The starting design is a 93-residue minibinder that lays its fifth strand alongside a strand of its target, a SinR family protein from Acinetobacter. Everything said here about binding comes from computed structures, not measurements.

Target: MAVYSISYDLYKEGQSYEALIKELKSFDSWCHLMKSYWLISTPKSADEIYEKLNKHLDKNDHVLVLQASKDFRGWLSLKGCDWIQEHI

Starting design: GLFLRREVREAVEEIFTIHEENGVLSLEAEVEGFNLKIRVELDPDTGRAIPSSAILIVRRLDDEDDSVAPVVGGVKSFEDIVSEASQIIADNQ

The predicted pose of the binder on its target:
Amino acid sequence: MAVYSISYDLYKEGQSYEALIKELKSFDSWCHLMKSYWLISTPKSADEIYEKLNKHLDKNDHVLVLQASKDFRGWLSLKGCDWIQEHI
Amino acid sequence: GLFLRREVREAVEEIFTIHEENGVLSLEAEVEGFNLKIRVELDPDTGRAIPSSAILIVRRLDDEDDSVAPVVGGVKSFEDIVSEASQIIADNQ
């Protein structure tokens, strides 16, 4: 199990946004920290995660999947803080 | 598991409730209207805490579920974690 951060910038909203959100919530554990920034916990690689998300994106959308490290500082909801403490 | 000088260890044990489970050490304290929560991994070979794995949360005792709080990772020593917590409390008095 590893934690990945996922950030995106969608050129347009609509059906693709709903499908992307459904996909993000399909991972083993997830935390929606900011409007377009999620953490997920999964045994999958960044490439496998990217392939699952990319099915719902078009050529104008941006997406980045990065593995989280233990070196961080945040100012977040208590739910987000607890999720980070439990999974990272 | 903590590797600390005796005087520091005695102070920590006086302030923190310490619980160990599944290779993780959980420390919790209430100080000056704040709750301190530290979770740190133990080295499976030595049983000692791995300071770089520590995650600190400092929250006000009267915070609601949707409140915000600092979360800190990547410190180099347990003394640095304690120092960081003290600084956050002082800054938010």
């Amino acid at each position: 199990m590893a934690v990945y951060s996922i950030s995106y910038d969608l050129y347009k909203e609509g059906q693709s946004y709903e499908a992307l959100i459904k996909e993000l919530k399909s991972f083993d554990s997830w935390c929606h920290l900011m409007k377009s920034y999620w953490l997920i916990s999964t045994p999958k690689s960044a490439d496998e995660i990217y392939e699952k998300l990319n099915k719902h994106l078009d050529k104008n959308d941006h997406v980045l999947v990065l593995q989280a490290s233990k070196d961080f500082r945040g100012w977040l909801s208590l739910k987000g803080c607890d999720w980070i403490q439990e999974h990272i | 598991g903590l590797f600390l000088r005796r005087e520091v260890r005695e102070a920590v044990e006086e302030i923190f409730t310490i619980h160990e489970e599944n290779g993780v050490l959980s420390l919790e304290a209430e100080v000056e209207g704040f709750n301190l929560k530290i979770r740190v991994e133990l080295d499976p070979d030595t049983g000692r805490a791995i300071p770089s794995s520590a995650i600190l949360i400092v929250r006000r005792l009267d915070d609601e579920d949707d409140s915000v709080a600092p979360v800190v990772g990547g410190v180099k020593s347990f003394e640095d974690i304690v120092s960081e917590a003290s600084q956050i409390i002082a800054d938010n008095q």

Binder residues 67 to 74 form backbone hydrogen bonds along the target from Leu78 to Lys70. Beside them, the binder's third and fourth strands cover the target helix carrying Cys81 and Gln85.

## Round 1

The binder's Ile55, in strand four, rests against target Phe72, Gln85 and Ile88, while its loop residue Glu64 grazes Leu78. What do I55E and E64Y do?

Prediction: Binding is much less likely, by the model, and no reliable pose emerges. A charge beside those nonpolar target residues is probably costly.

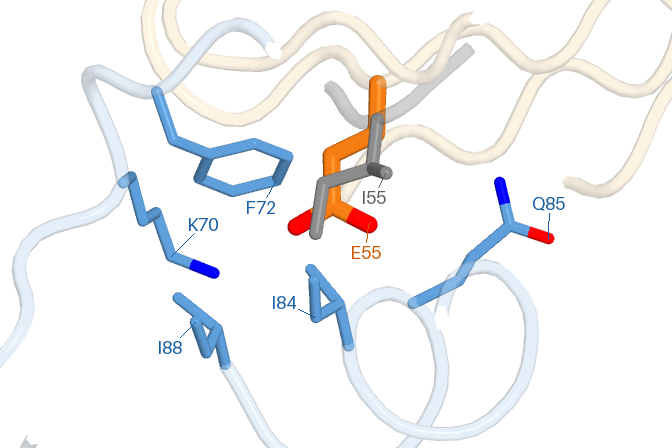
I55E near target Phe72, Gln85 and Ile88, with the old side chain gray, the new one orange and target residues blue. In every panel, a dashed line is a polar contact in that particular model; the text counts only contacts that most of the models share.

## Round 2

What if binder position 55 stays nonpolar with I55L, while D63Q changes another loop residue skimming target Leu78?

Prediction: This is a far poorer predicted binder, with no settled placement. Position 55 may prefer a beta-branched side chain, which forks near the backbone and suits strands, though D63Q could contribute.

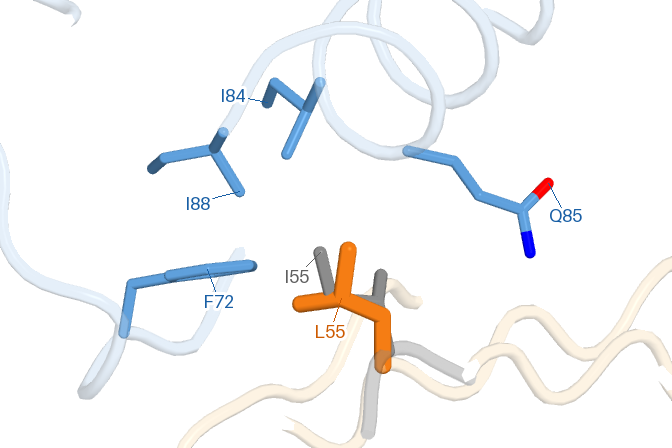
I55L beside target Phe72, Gln85 and Ile88.

## Round 3

Binder Val68 lies against target Trp75 and Leu76, and binder Gly74 bonds to the backbone of Lys70. How do V68Y and G74K fare?

Prediction: The modelled interaction gets weaker, although Tyr68 adds target Ser77 and Lys74 forms a salt bridge with target Asp71. The ring may fit awkwardly, or the loop may need glycine's flexibility.

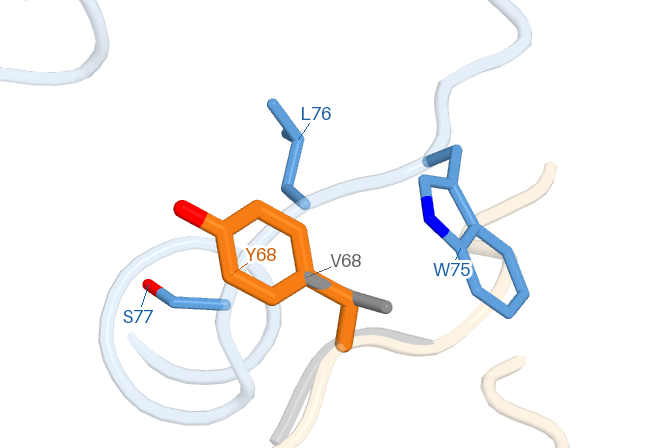
V68Y beside target Trp75, Leu76 and Ser77.

## Round 4

Binder Val71 sits among target Phe72, Gly74, Cys81 and Ile84. What follows from V71I, together with V68L beside target Trp75?

Prediction: The pair is predicted to improve binding and is carried forward. Both residues keep their partners, while the binder's Asp63 and Asp65 engage the target around Leu78 and Lys79. Slightly larger aliphatic side chains probably fill the space better.

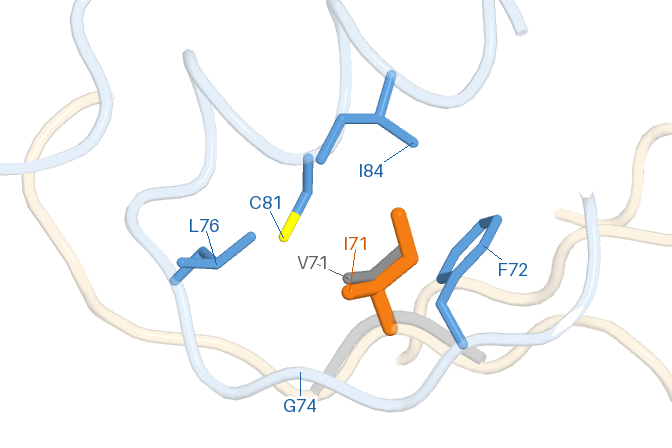
V71I among target Phe72, Cys81 and Ile84.

## Round 5

Binder Arg39 meets target Gln85 and Glu86, Val72 leans on target Arg73, and Gly74 bonds to target Lys70. What about R39K, V72E and G74Q, plus I71N in the nonpolar pocket?

Prediction: Binding is predicted to be much weaker, with no dependable pose. Burying polar asparagine is a plausible cause, though four substitutions blur the blame.

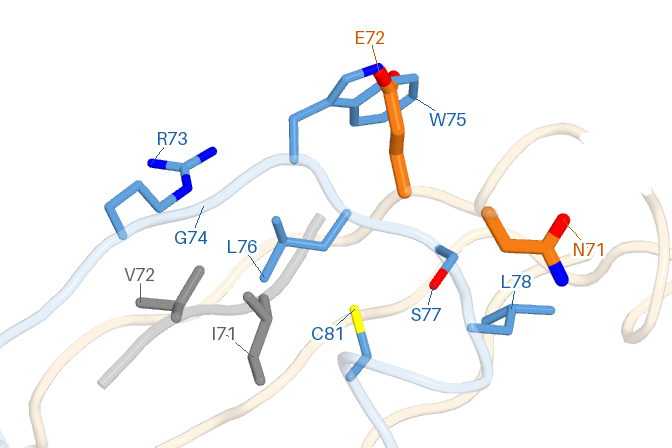
I71N and V72E laid onto the earlier pose, near target Arg73, Gly74 and Cys81.

## Round 6

Binder Leu56 hardly reaches target Gln85, whereas Val72 contacts target Arg73. How does enlarging both through L56F and V72L turn out?

Prediction: The modelled interaction gets far weaker. Contacts are unchanged and do not explain it.

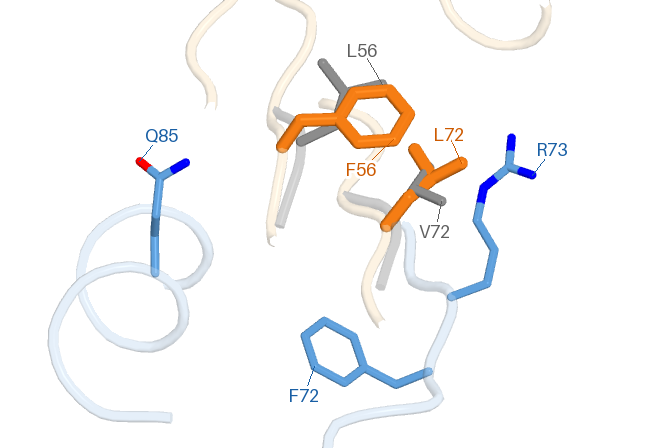
V72L and L56F with target Phe72, Arg73 and Gln85.

## Round 7

Binder Ser67 bonds to target Leu78 through its backbone, and Ile55 reaches target Ile88. What comes of trimming them with I55V and S67A?

Prediction: Predicted binding is about the same, and neither substitution is kept. Val55 loses Ile88 and the loop contacts from round 4 vanish, while binder Leu68 gains target Ser77. Ala67 retains the backbone bond, which needs no hydroxyl.

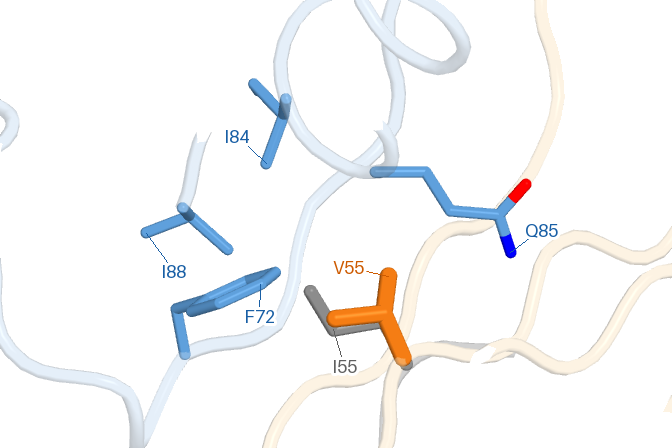
I55V near target Phe72, Gln85 and Ile88.

## Round 8

The binder's helix residues Val12 and Ile81 have no lasting target contact, and its Glu64 brushes target Leu78. What happens when V12F, E64D and I81L accompany I55V?

Prediction: This variant is predicted to bind more tightly and becomes the best design so far. Val55 holds target Phe72 and Gln85, binder Leu68 gains Ser77, and binder Arg39 loses its bonds to the target backbone. These contacts offer no clear explanation; the binder's internal packing may matter.

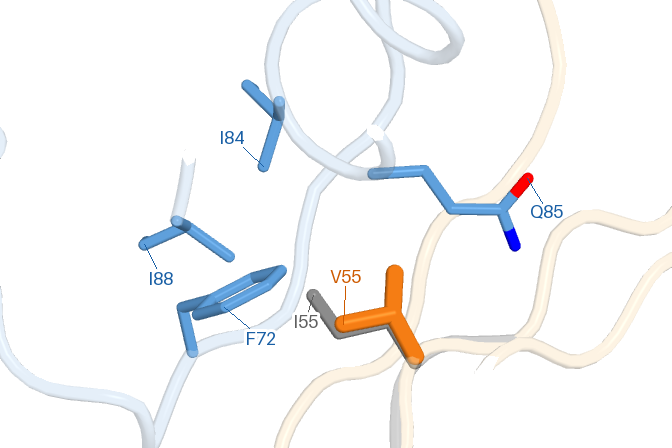
I55V with target Phe72, Ile84 and Gln85.

## Round 9

Binder Ala69 bonds to target Leu76 and touches Leu78. In the binder's loops, Ser52 and Ser53 skim target Lys70, and Asp66 skims Ser77. What do S52G, S53A, D66E and A69G bring?

Prediction: They are predicted to impair binding. Gly69 keeps the backbone bond but loses Leu78, and glycine may also loosen the strand.

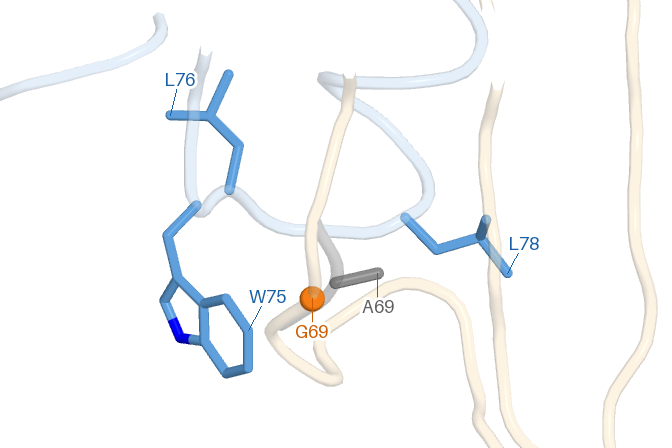
A69G beside target Trp75, Leu76 and Leu78.

## Round 10

Binder Leu68 covers target Trp75, Leu76 and Ser77, while Ser52 lies at the fringe of target Lys70. How do the aromatic substitutions S52Y and L68F perform?

Prediction: The result is a poorer predicted binder. Both keep their partners, but binder Asp63 leaves target Leu78. Together with round 3, this suggests that position 68 disfavors rings.

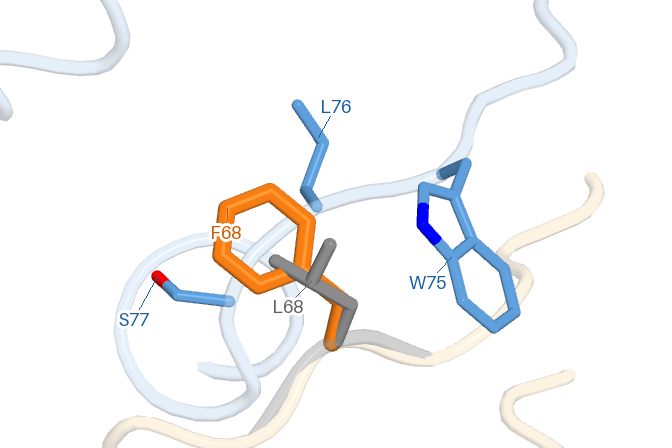
L68F against target Trp75, Leu76 and Ser77.

## Round 11

Binder Val55 contacts target Phe72 and Gln85, and binder Val72 contacts Arg73. What is the effect of V55T and V72W?

Prediction: By the model, binding is less likely. Thr55 trades packing against Gln85 for a hydrogen bond, and Trp72 stays on Arg73. Lost nonpolar contact or tryptophan's bulk could be responsible.

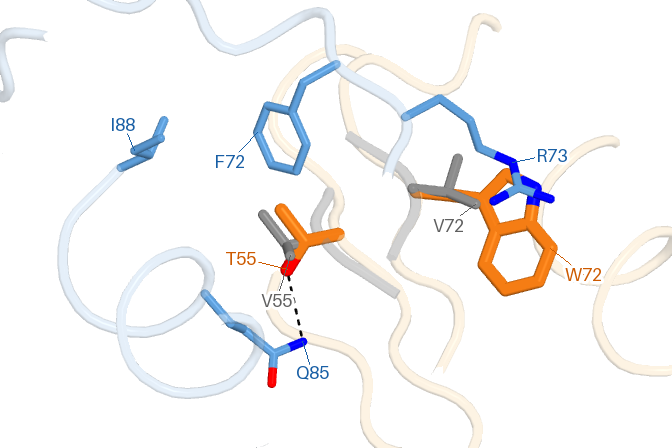
V55T and V72W near target Phe72, Arg73 and Gln85.

## Round 12

In strand three, binder Lys37 and Arg39 form salt bridges with target Asp82 and Glu86, respectively. Where do K37L and R39K lead?

Prediction: The modelled interaction is essentially unchanged, and the pair is not kept. Lys39 preserves its bridge while Leu37 cannot, suggesting that the Asp82 pairing adds little.

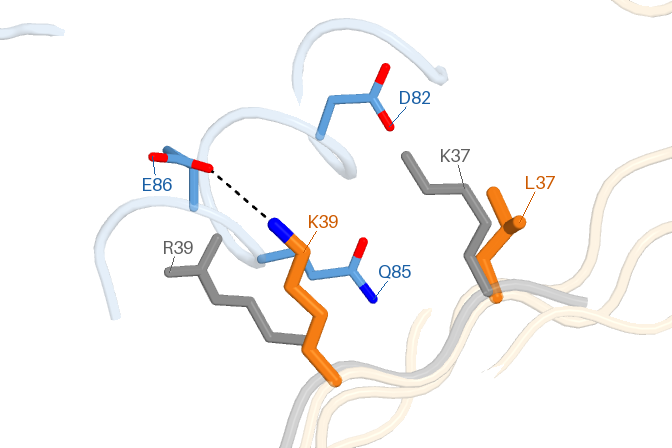
R39K and K37L facing target Asp82, Gln85 and Glu86.

## Round 13

Binder Ala69 touches target Leu78, and Pro70 rests on target Trp75. What results from A69I and P70Y?

Prediction: Expected binding stays about level, so the best design so far stands. Tyr70 remains on Trp75 and Ile69 adds target Cys81, but binder Asp63 and Asp65 lose contacts around target Leu78. Gains and losses may cancel.

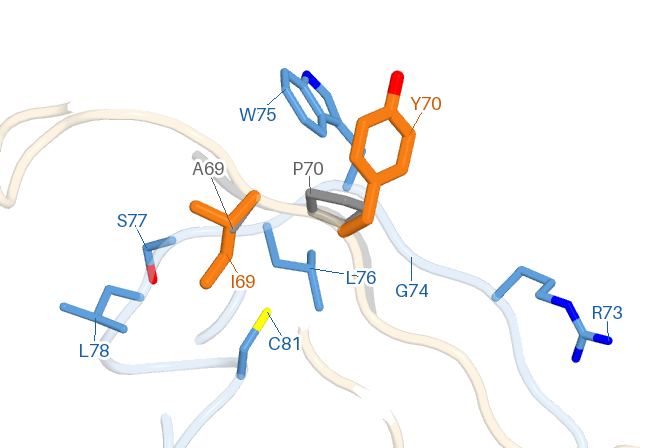
A69I and P70Y near target Trp75, Leu78 and Cys81.

## Round 14

Binder Ile71 reaches across its pocket to target Ile84, and neighboring Val72 meets target Arg73. How do I71T and V72M compare?

Prediction: The design is predicted to bind more weakly. Met72 retains Arg73, but Thr71 loses Ile84, probably leaving the pocket underfilled.

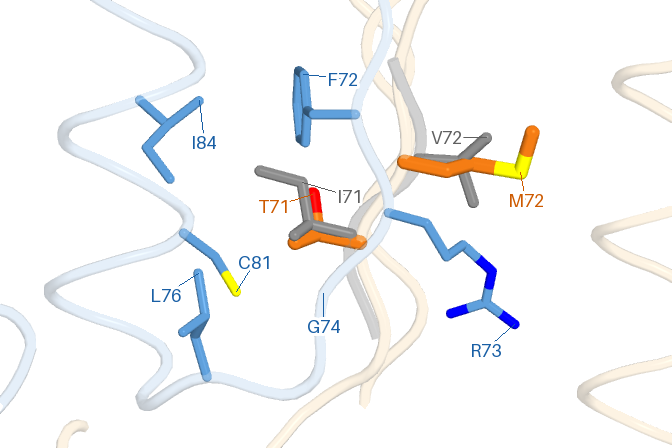
I71T and V72M with target Arg73, Cys81 and Ile84.

## Round 15

Binder Gly73 and Gly74 bond to the target backbone at Phe72 and Lys70. What if G73F and G74D join I71W in the pocket and D64M at the edge of target Leu78?

Prediction: The set is predicted to impair binding severely, leaving no convincing pose. Large rings may crowd the paired strands apart.

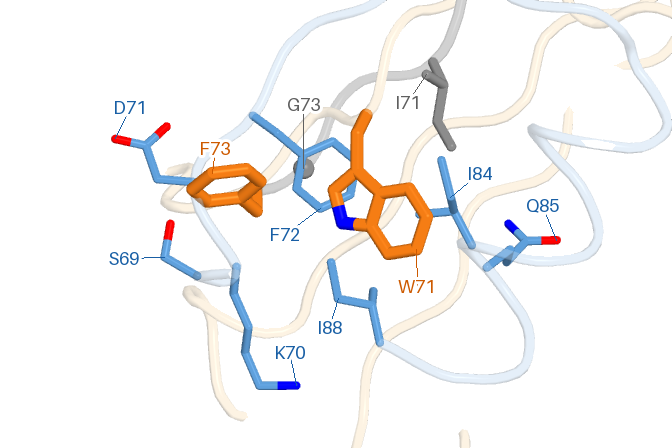
I71W and G73F laid onto the earlier pose, near target Lys70, Phe72 and Ile84.

## Round 16

Binder Asp63 leans on target Leu78, and Pro70 on target Trp75. What do D63S and P70H change?

Prediction: This is a better predicted binder, and both are carried forward. His70 stays on Trp75, Ser63 mostly withdraws, and binder Asp65 settles against target Lys79. Replacing proline may regularize the strand, although Tyr70 brought no net gain in round 13; removing a charge from the acidic loop could also help.

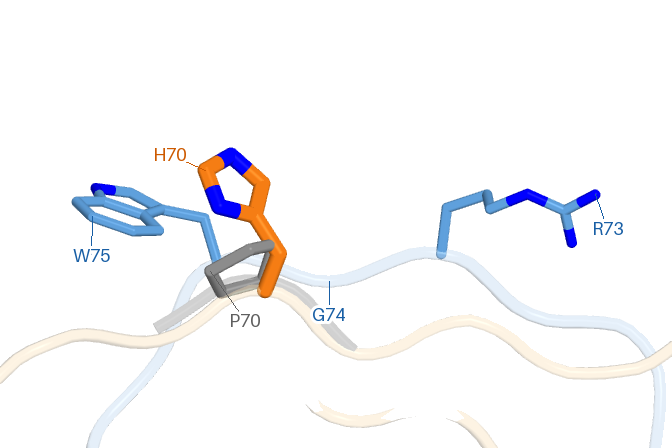
P70H beside target Arg73, Gly74 and Trp75.

## Round 17

Binder Ala69 sits against target Leu78, which binder Asp64 only grazes. What about D64I and A69R?

Prediction: The modelled interaction becomes much weaker. Arg69 reaches target Cys81, but Ile64 makes no stable contact, and binder Arg59 and Asp65 lose their hold on Leu78. A long, charged side chain probably suits this nonpolar spot poorly.

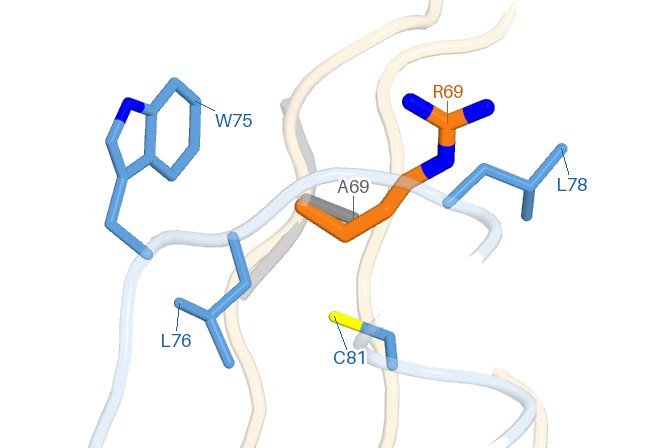
A69R among target Leu76, Leu78 and Cys81.

## Round 18

Binder Ile57 and Ile71 both touch target Cys81, with Ile57 also covering Gln85. How do I57T and I71D fare?

Prediction: The variant is far less likely to bind, by the model, and has no clear pose. Burying aspartate's charge in the pocket is the likeliest problem.

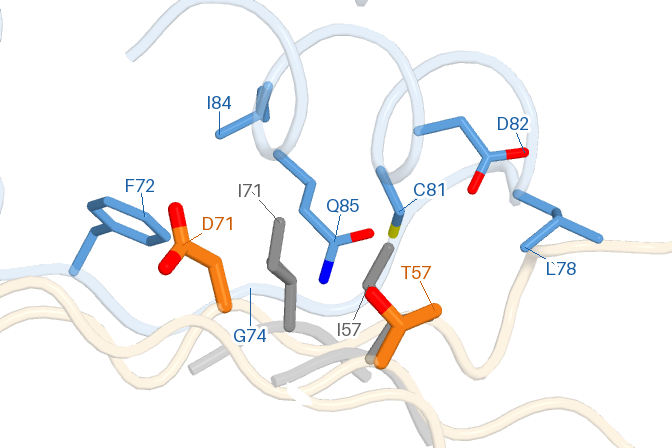
I71D and I57T laid onto the earlier pose, near target Phe72, Cys81 and Gln85.

## Round 19

Binder Lys37 and Arg39 now rest on target Gln85, Ile71 fills the pocket, and Gly73 bonds to target Phe72 and Arg73. What follows from K37A, R39Q, I71Q and G73K?

Prediction: Much weaker binding is predicted, without a trustworthy placement. Polar glutamine in the pocket and lysine in glycine's place may both disrupt the strand pairing.

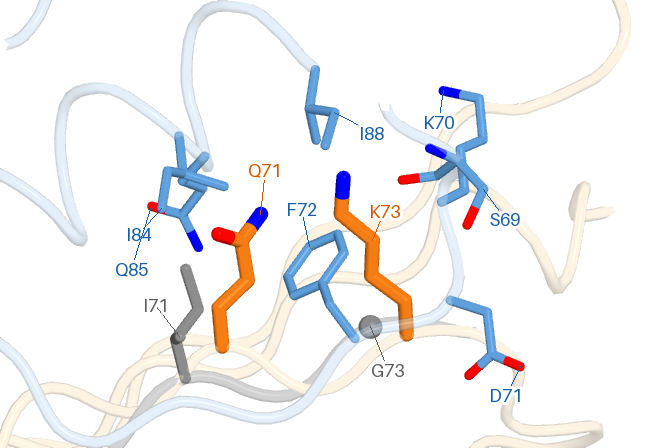
I71Q and G73K laid onto the earlier pose, near target Lys70, Phe72 and Ile84.

## What the target wants

The best design overall comes from round 16. It carries V12F, I55V, D63S, E64D, V68L, P70H, V71I and I81L, and is a far better predicted binder than the start, with a confidently modelled interface.

Final design: GLFLRREVREAFEEIFTIHEENGVLSLEAEVEGFNLKIRVELDPDTGRAIPSSAVLIVRRLDSDDDSLAHIVGGVKSFEDLVSEASQIIADNQ

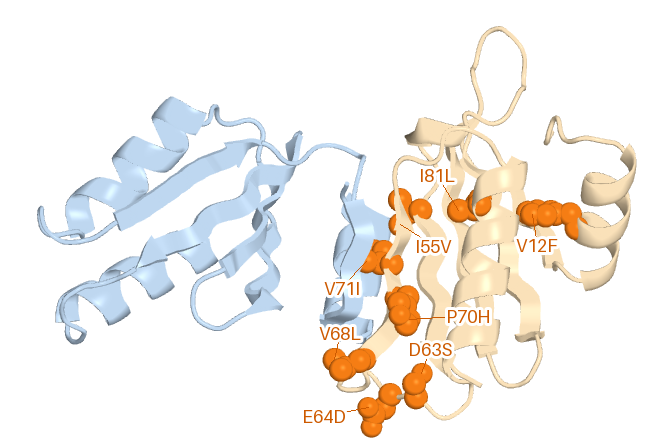
The final complex, with the target pale blue, the binder pale orange and side chains that differ from the start as orange spheres.

The predictions favor a binder strand paired with the target backbone from Lys70 to Leu78, supported by moderately sized nonpolar side chains. Since substitutions always come in groups, individual preferences are inferences.

On the binder, the favored pattern is isoleucine at 71 for the target's Phe72, Cys81 and Ile84 pocket, with valine or isoleucine at 55 and isoleucine at 57 against the target helix. Leucine at 68 and histidine at 70 cover target Trp75, alanine or isoleucine suits 69, and valine at 72 and glycines at 73 and 74 are best left in place. The predictions argue against polar or charged residues at 55 and 71, arginine or glycine at 69, aromatic rings at 68 and 71, and added bulk from 72 to 74.